The site on this DUF4352 domain-containing protein from Brumimicrobium poses a mixed chemical problem. Its strands carry aromatic rings alongside lysines and aspartates, and its loops are largely polar. A binder, here a nanobody, has to cover the greasy surface without stripping water from charged groups that it cannot pair.

Target sequence: MNKLLTLSIMILFSLGLNAQQPVISDTDGKLQYEAIVKDKKDKKNDVFFKFYEVKVKNISNETVTFTPVLNYINNNGQAVNSSNHDGVKPITLAPGESIGGHQENTPGLYLFKEFMVGNSGKKASDASNSLKSITINY

Starting nanobody: QVQLVESGGGLVQPGGSLRLSCAASGFTISYYFMTWVRQAPGKGPEWIAVIFPDGTTGRTDSTKGRFTISRDNAKNTLYLQMTSLKPEDTALYYCAKETSFYSDESYRGPGTQVTVSS

The two are predicted to dock like this:
């Protein structure tokens, strides 16, 4: 009994460590939101980079209109946010609806993070952004 | 339909300057990660500079201090200001738009030729 339980706990913990972990996972009681680091490899231009993907789910029983605000440290070391980025606008989700993941080019739901080493063995540059928090504006 | 058209290249003497333009249509450039890339004959592509949606820029060490990326959002146009040009800068210069974070596709134009020669 105890040896099988111990093995099961270690297996579950190991599987959890191998799962992609969000760098932000939070809720305000209406929305559940998370940021996950993803890789992008542009082989055509030899540009390999990481970005933050933001997903939002309406966990309430009512339609919610909101604007996500990404608070980050930019390439110049300044604390800034996404509220003044072109194209950022309110998003409306029905009860249980989610956005992100497969959403292409939705301003406010992604942020460039950093370059990776490409096929040349070098990074494209040291440019980076560091996501610190997500704020939801109603 | 995404379209990118580069212009402003030409023949220039060493030490000269050029400003390259990239006119974009079918999308808003300020929503995307936009880059300049060059390719010399028989060489692989070389990334030059990037501008992020927030307007922050980055550039490769080899062009630091000589090449400056910028954009005019009202004209939907990307720029590369090139100064102190050297023969090793001779290449076909492209602008590139990231299309999706979930695919390896990207768009670029036909390019504009820069030739630095006496």
């Amino acid at each position: 009994m105890n040896k099988l339980l111990t093995l099961s706990i270690m297996i579950l913990f190991s599987l959890g460590l191998n799962a992609q972990q969000p760098v932000i996972s939070d809720t305000d009681g209406k929305l559940q939101y998370e940021a996950i680091v993803k890789d992008k490899k542009d082989k055509k231009n030899d540009v390999f980079f990481k970005f933050y993907e933001v997903k939002v789910k309406n966990i309430s029983n009512e339609t919610v209109t909101f604007t996500p605000v990404l608070n980050y440290i930019n390439n110049n070391g300044q604390a800034v946010n996404s509220s003044n980025h072109d194209g950022v606008k309110p998003i409306t989700l029905a009860p249980g609806e989610s956005i992100g993941g497969h959403q292409e080019n939705t301003p406010g739901l992604y942020l460039f993070k950093e370059f990776m080493v490409g096929n040349s063995g070098k990074k494209a540059s040291d440019a980076s952004n560091s996501l610190k928090s997500i704020t939801i504006n109603y | 339909q995404v379209q990118l058209v580069e212009s402003g290249g030409g023949l220039v003497q060493p030490g000269g300057s050029l400003r390259l333009s990239c006119a974009a249509s079918g999308f808003t450039i300020s929503y995307y990660f936009m880059t300049w890339v060059r390719q010399a004959p028989g060489k692989g592509p070389e990334w030059i500079a990037v501008i992020f949606p927030d307007g922050t820029t980055g550039r490769t060490d080899s062009t630091k201090g000589r090449f400056t990326i910028s954009r005019d959002n009202a004209k939907n146009t990307l720029y590369l200001q090139m100064t102190s040009l050297k023969p090793e800068d001779t290449a076909l210069y492209y602008c590139a738009k990231e299309t999706s974070f979930y695919s390896d596709e990207s768009y670029r134009g036909p390019g504009t030729q820069v030739t630095v020669s006496s």

Nothing here rests on measurement: structures and outcomes are all predicted. Numbering runs sequentially along each chain, not by an antibody scheme, and residues belong to the nanobody unless identified as the target's. Each mutant is compared with the parent sequence, meaning the best design so far, and its changes carry forward only if it improves on that design.

At the start, F33, W47, F52 and F101 lie against a patch that includes target V47, F49, F51, F112 and F115. S30 and Y31 in CDR1 meet the loop around target D86, while CDR3 makes polar contacts near target K40.

## Mutant 1: Y31->H + D54->N

Against the parent sequence, Y31->H + D54->N loses heavily on predicted affinity. Y31 rests on target D86, G87 and P107, and D54 in CDR2 hydrogen-bonds to target Y72 and touches target H85. The mutant cannot be placed reliably on the target. Either the smaller ring or the missing charge could be responsible.

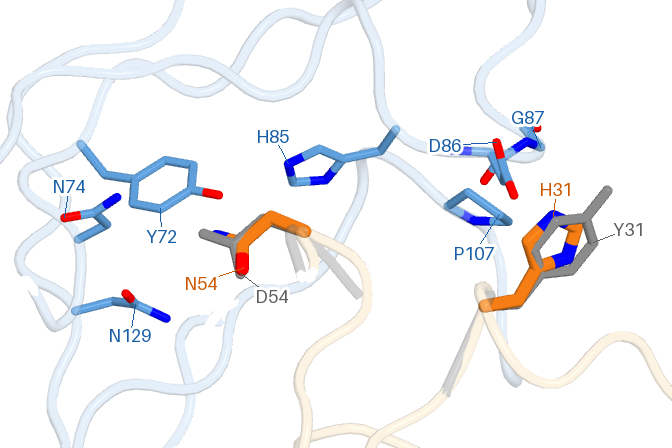
Y31->H + D54->N laid onto the parent's pose, with old side chains gray, new ones orange, and target residues including Y72, H85, D86 and P107 blue. Throughout, dashed lines are the polar contacts of just the one model drawn; some don't hold up in repeat predictions, and the text doesn't count them.

## Mutant 2: F52->W + F101->L

Given F52->W + F101->L, the model expects diminished binding. F52 in CDR2 sits against target N75, F112 and A127, and F101 in CDR3 against target F49, F51 and Y110. No trustworthy complex emerges for the mutant. Tryptophan may crowd the first spot, or leucine may cover the second less well than a flat ring.

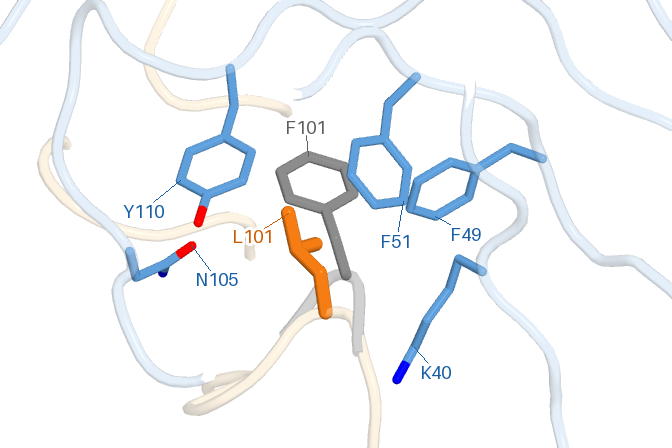
F101->L beside target K40, F49, F51 and Y110.

## Mutant 3: F52->V + Y102->Q

What F52->V + Y102->Q produces is essentially unaltered predicted binding. Valine keeps only the contact with target F112. In CDR3, glutamine retains the tyrosine's hydrogen bond to the target G101 backbone but not the one to target E53. The nanobody shifts, taking F101 off target F49 while D54 gains a bond to target N129 and Y32 meets target E104. Gains and losses plausibly cancel, and the parent sequence stays.

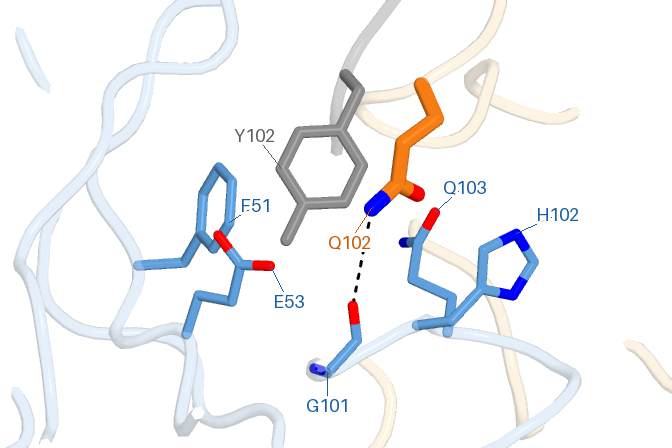
Y102->Q beside target E53, G101 and H102.

## Mutant 4: F52->Y + S100->A

If F52->Y + S100->A is made, binding is predicted to be much poorer. The first change adds a hydroxyl to the ring beside target F112, and the second removes the CDR3 hydroxyl that bonds to target E104. Either could leave a polar group unpaired, though the mutant's placement is too uncertain to tell.

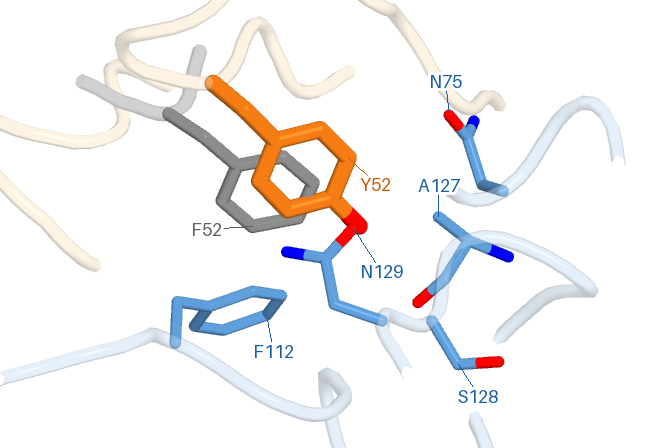
F52->Y beside target N75, F112 and A127.

## Mutant 5: F33->Y + Y102->I

Against the parent sequence, F33->Y + Y102->I wins on predicted affinity. F33 in CDR1 contacts target V47, F49 and F112; tyrosine stays on target F49 and adds a hydrogen bond to target D42. That seems a good match for a spot where aromatic surface borders an acid. Isoleucine gives up the hydrogen bonds of Y102 but still leans on target H102.

The nanobody also shifts, bringing F52 onto target F115 as framework W47 leaves it. Neither change can take the credit alone, and both carry forward.

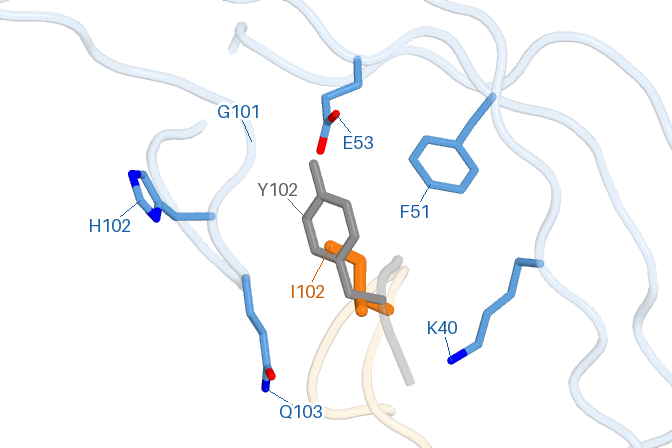
Y102->I beside target F51, E53, G101 and H102.

## Mutant 6: R59->L + T99->H

Given R59->L + T99->H, the model expects sharply diminished binding. In CDR2, the backbone hydrogen bond from R59 to target A124 disappears. In CDR3, T99 only grazes target E104, and histidine does little more at target K40 and N105. The damage may be indirect, since the nanobody moves, Y33 loses its bond to target D42, and V50 leaves target V47.

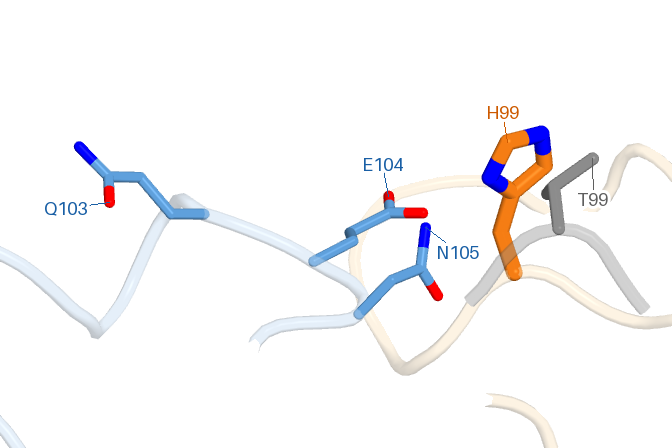
T99->H beside target Q103, E104 and N105.

## Mutant 7: G58->L + S106->G

What G58->L + S106->G produces is far weaker predicted binding. G58 in CDR2 lies just within reach of target F115, A124 and S125, while S106 in CDR3 hydrogen-bonds to target K44. The mutant has no dependable bound structure, so crowding by leucine and loss of the serine's bond are only candidate explanations.

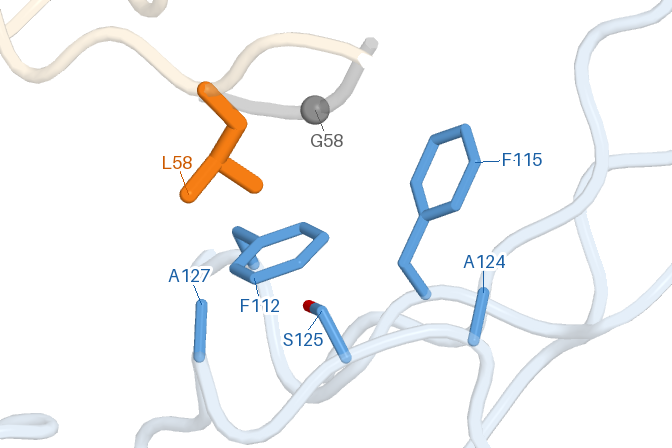
G58->L beside target F115, A124 and S125.

## Mutant 8: D54->E + T56->V

If D54->E + T56->V is made, binding is expected to be better. The longer acid keeps the hydrogen bond to target N129 but drops a contact with target L111, and valine rests on target F112 as threonine does. These contacts do not explain the gain. Both CDR2 changes enter the parent sequence.

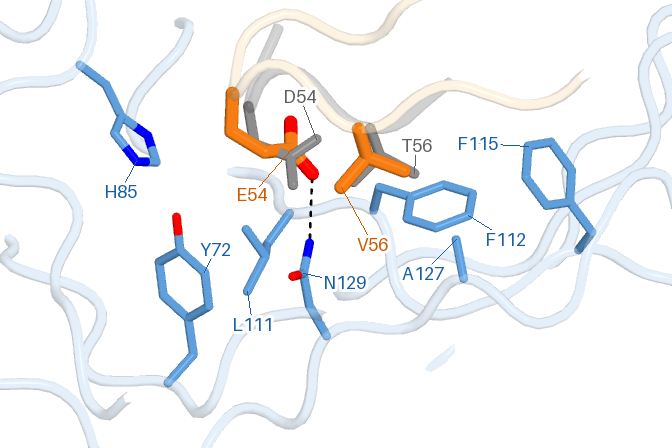
D54->E + T56->V beside target L111, F112 and N129.

## Mutant 9: T99->K + I102->D

Against the parent sequence, T99->K + I102->D roughly ties on predicted affinity. T99 by now hydrogen-bonds to target K40, D42 and N45, and I102 touches target Q103. Neither replacement holds a lasting contact. However, E98 gains a salt bridge with target K40 and S106 a bond to target N45, so other CDR3 residues may compensate. Neither change is kept.

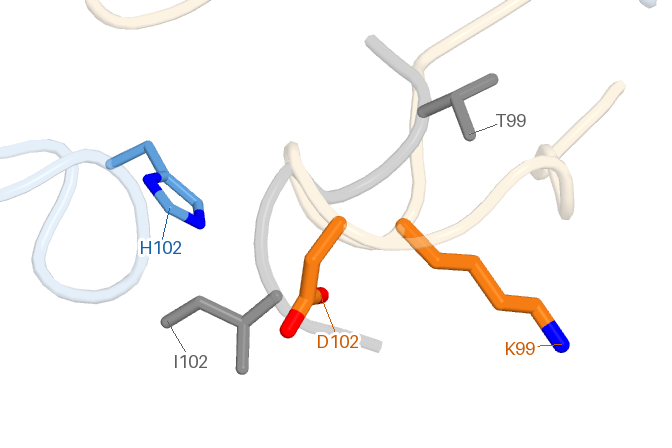
T99->K + I102->D near target H102, with the parent laid onto the mutant's pose.

## Mutant 10: Y31->H + Y33->Q

Given Y31->H + Y33->Q, the model expects greatly diminished binding. Y31 covers target D86, G87 and P107, and Y33 links target F49 and D42. The mutant finds no convincing position. Both replacements can hydrogen-bond, which suggests that the broad ring surface of one or both tyrosines is what goes missing.

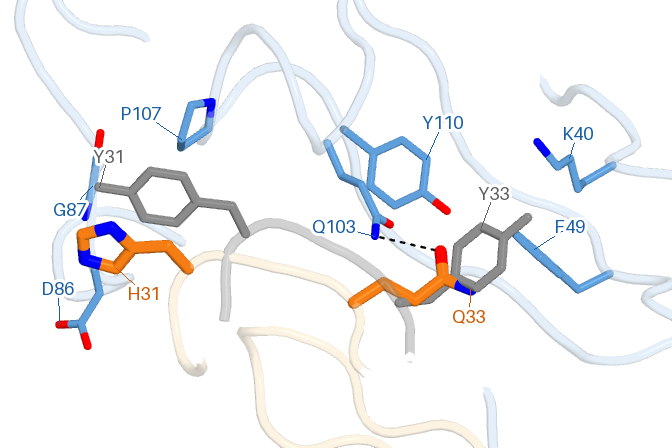
Y31->H + Y33->Q beside target F49, D86, G87 and P107.

## Mutant 11: K97->D + S100->P

What K97->D + S100->P produces is much weaker computed binding. K97, at the base of CDR3, only brushes target N45, whereas the S100 backbone bonds to target K40. Neither new residue engages the target steadily. Proline restricts the backbone and aspartate reverses a charge, so either might disturb the loop.

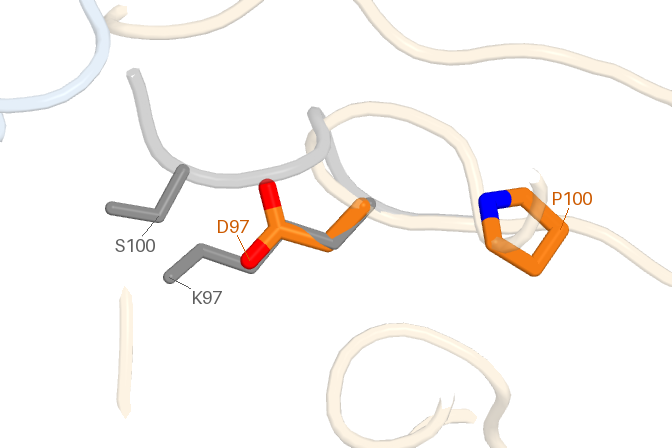
K97->D + S100->P with the parent laid onto the mutant's pose and no target residue near enough to draw.

## Mutant 12: Y33->E + E54->V

If Y33->E + E54->V is made, binding is predicted to be far poorer. The mutant's geometry is unresolved, but the parent suggests possible costs. Glutamate at 33 would remove the ring from target F49 and put a negative charge near target D42. Valine at 54 has no side-chain group that could bond to target N129.

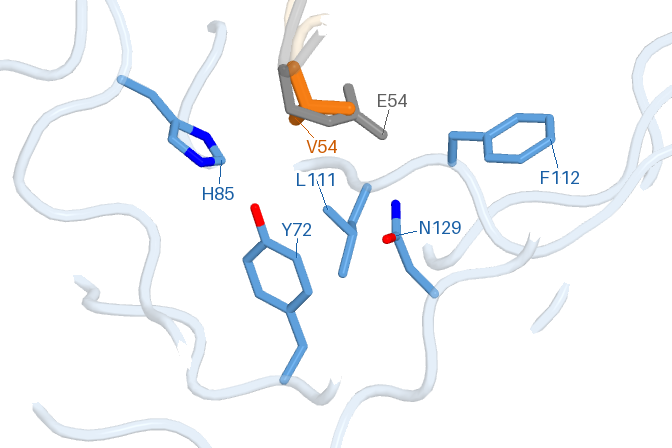
E54->V laid onto the parent's pose, beside target L111, F112 and N129.

## Mutant 13: E54->D + F101->L

Against the parent sequence, E54->D + F101->L loses on predicted affinity by a wide margin. Aspartate still bonds to target N129. Leucine keeps target F51 and H102 and picks up target Y110, but loses the ring's contacts with target K40 and F49. Together with mutant 2, this hints that 101 needs an aromatic ring, although the shorter acid may also contribute.

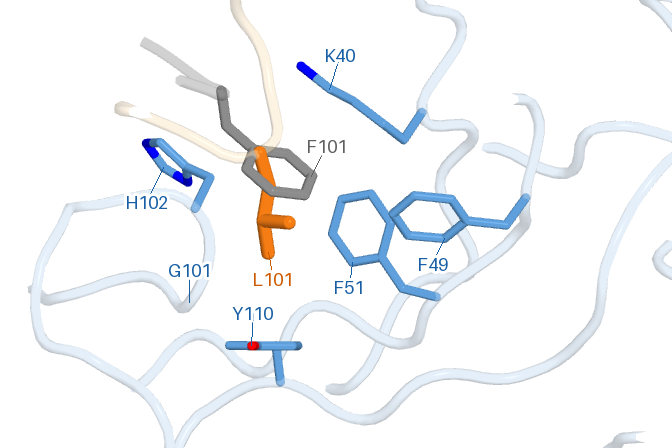
F101->L beside target K40, F49, F51, H102 and Y110.

## Mutant 14: T57->N + T99->N

Given T57->N + T99->N, the model expects strongly diminished binding. Position 57 in CDR2 merely skims target S125 and A127 before and after, and loses a faint contact with target F115. N99 gives up the threonine's bonds to target K40, D42 and N45. Mutant 9 tolerates that loss, so the difference may be that no substitute contacts appear here.

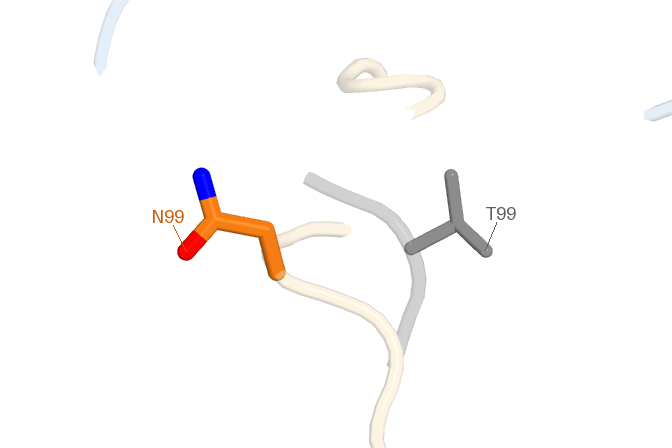
T99->N with the parent laid onto the mutant's pose and no target residue within drawing range.

## Mutant 15: G58->D + S100->D

What G58->D + S100->D produces is far weaker modelled binding. G58 lies close to target F115 and S125, and S100 bonds to target K40 through its backbone. A carboxylate beside a phenyl ring could be costly to dehydrate, but there is no reliable mutant structure to support that reading.

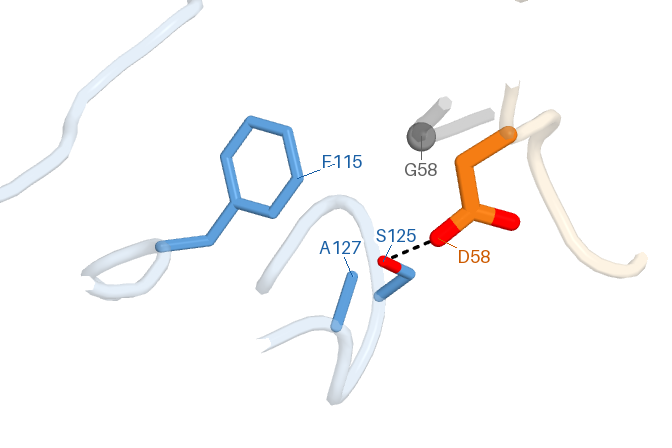
G58->D beside target F115, S125 and A127.

## Mutant 16: E54->D + G58->I

If E54->D + G58->I is made, binding is expected to be much poorer. Position 54 trades target N129 for hydrogen bonds to target H85 and the target D86 backbone. Isoleucine settles against target F112, F115 and A127, where glycine makes almost no contact. The added contacts do not account for the loss; a side chain at 58 may strain or displace CDR2.

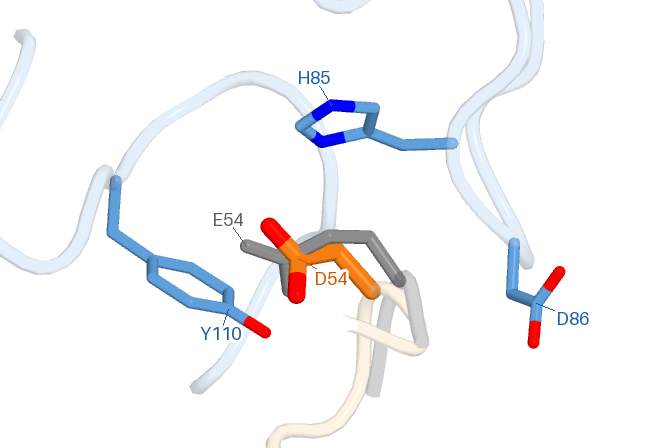
E54->D beside target H85, D86 and Y110, with the parent laid onto the mutant's pose.

## Mutant 17: Y32->K + V56->T

Against the parent sequence, Y32->K + V56->T wins on predicted affinity. In CDR1, lysine replaces a hydrogen bond to target N105 with a salt bridge to target E104. The restored threonine stays on target F112 and bonds to target N129, which valine's side chain cannot do. Nearby, Y31 gains contact with target N105, and E54 with target L111. Better polar pairing at either position could explain the gain, and both changes carry forward.

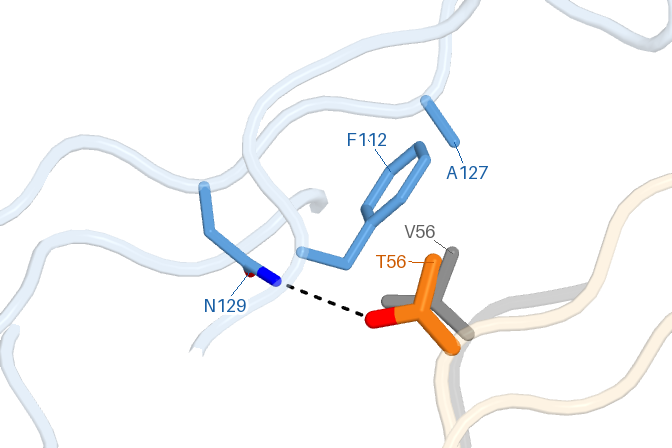
V56->T beside target F112, A127 and N129.

## Mutant 18: F52->L + T99->Q

Given F52->L + T99->Q, the model expects severely diminished binding. F52 now spans target F49, F112 and F115, of which leucine reaches only F112. Glutamine keeps the backbone bond to target K40 but touches target D42 without bonding to it, and S30 loses its bond to target D86. Reduced aromatic coverage may matter, though the tie with valine in mutant 3 suggests this depends on the surrounding sequence.

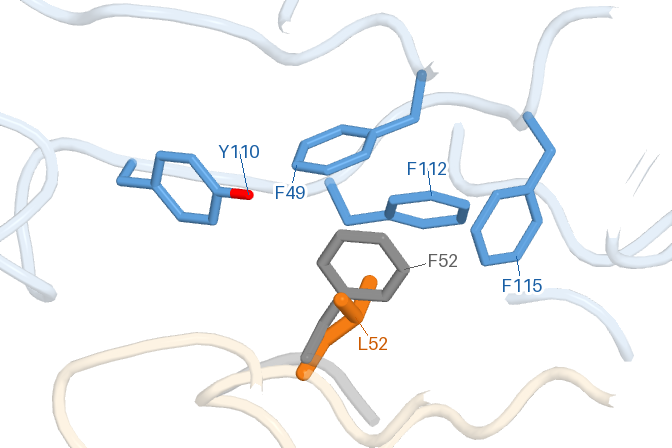
F52->L beside target F49, F112 and F115.

## The resulting design

The best design is mutant 17, which is predicted to bind far better than the start. It differs by Y32->K + F33->Y + D54->E + Y102->I, with position 56 back at threonine.

Final sequence: QVQLVESGGGLVQPGGSLRLSCAASGFTISYKYMTWVRQAPGKGPEWIAVIFPEGTTGRTDSTKGRFTISRDNAKNTLYLQMTSLKPEDTALYYCAKETSFISDESYRGPGTQVTVSS

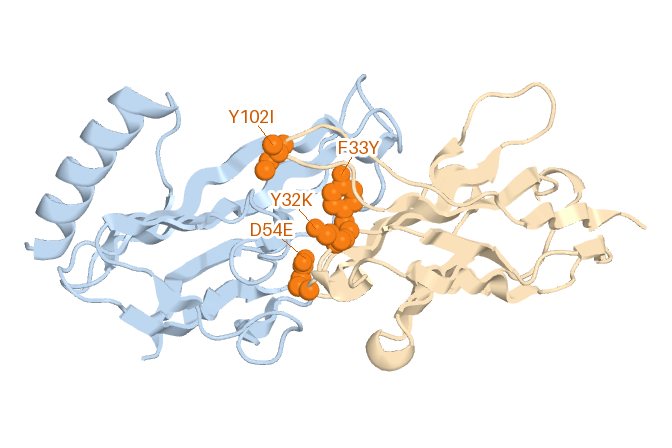
The whole final complex, with the target pale blue, the nanobody pale orange and the side chains that differ from the start as orange spheres.

## What this target wants

The predictions favor an aromatic core: Y33, F52 and F101 over target F49, F51, Y110, F112 and F115, flanked by W47 on target V47 and Y31 on target D86, G87 and P107. Around it they favor matched polar groups: the hydroxyls of Y33 and T99 for target D42, a positive charge at 32 for target E104, glutamate at 54 and threonine at 56 for target N129, and the CDR3 backbone for target K40. Position 102 appears more permissive.

Because every mutant carries two changes, single-position preferences remain inferences. With that caution, the predictions argue against shrinking the rings at 31, 33 and 101, enlarging the one at 52, removing the acid at 54, replacing the serine at 100, or putting a bulky or acidic side chain in place of the glycine at 58.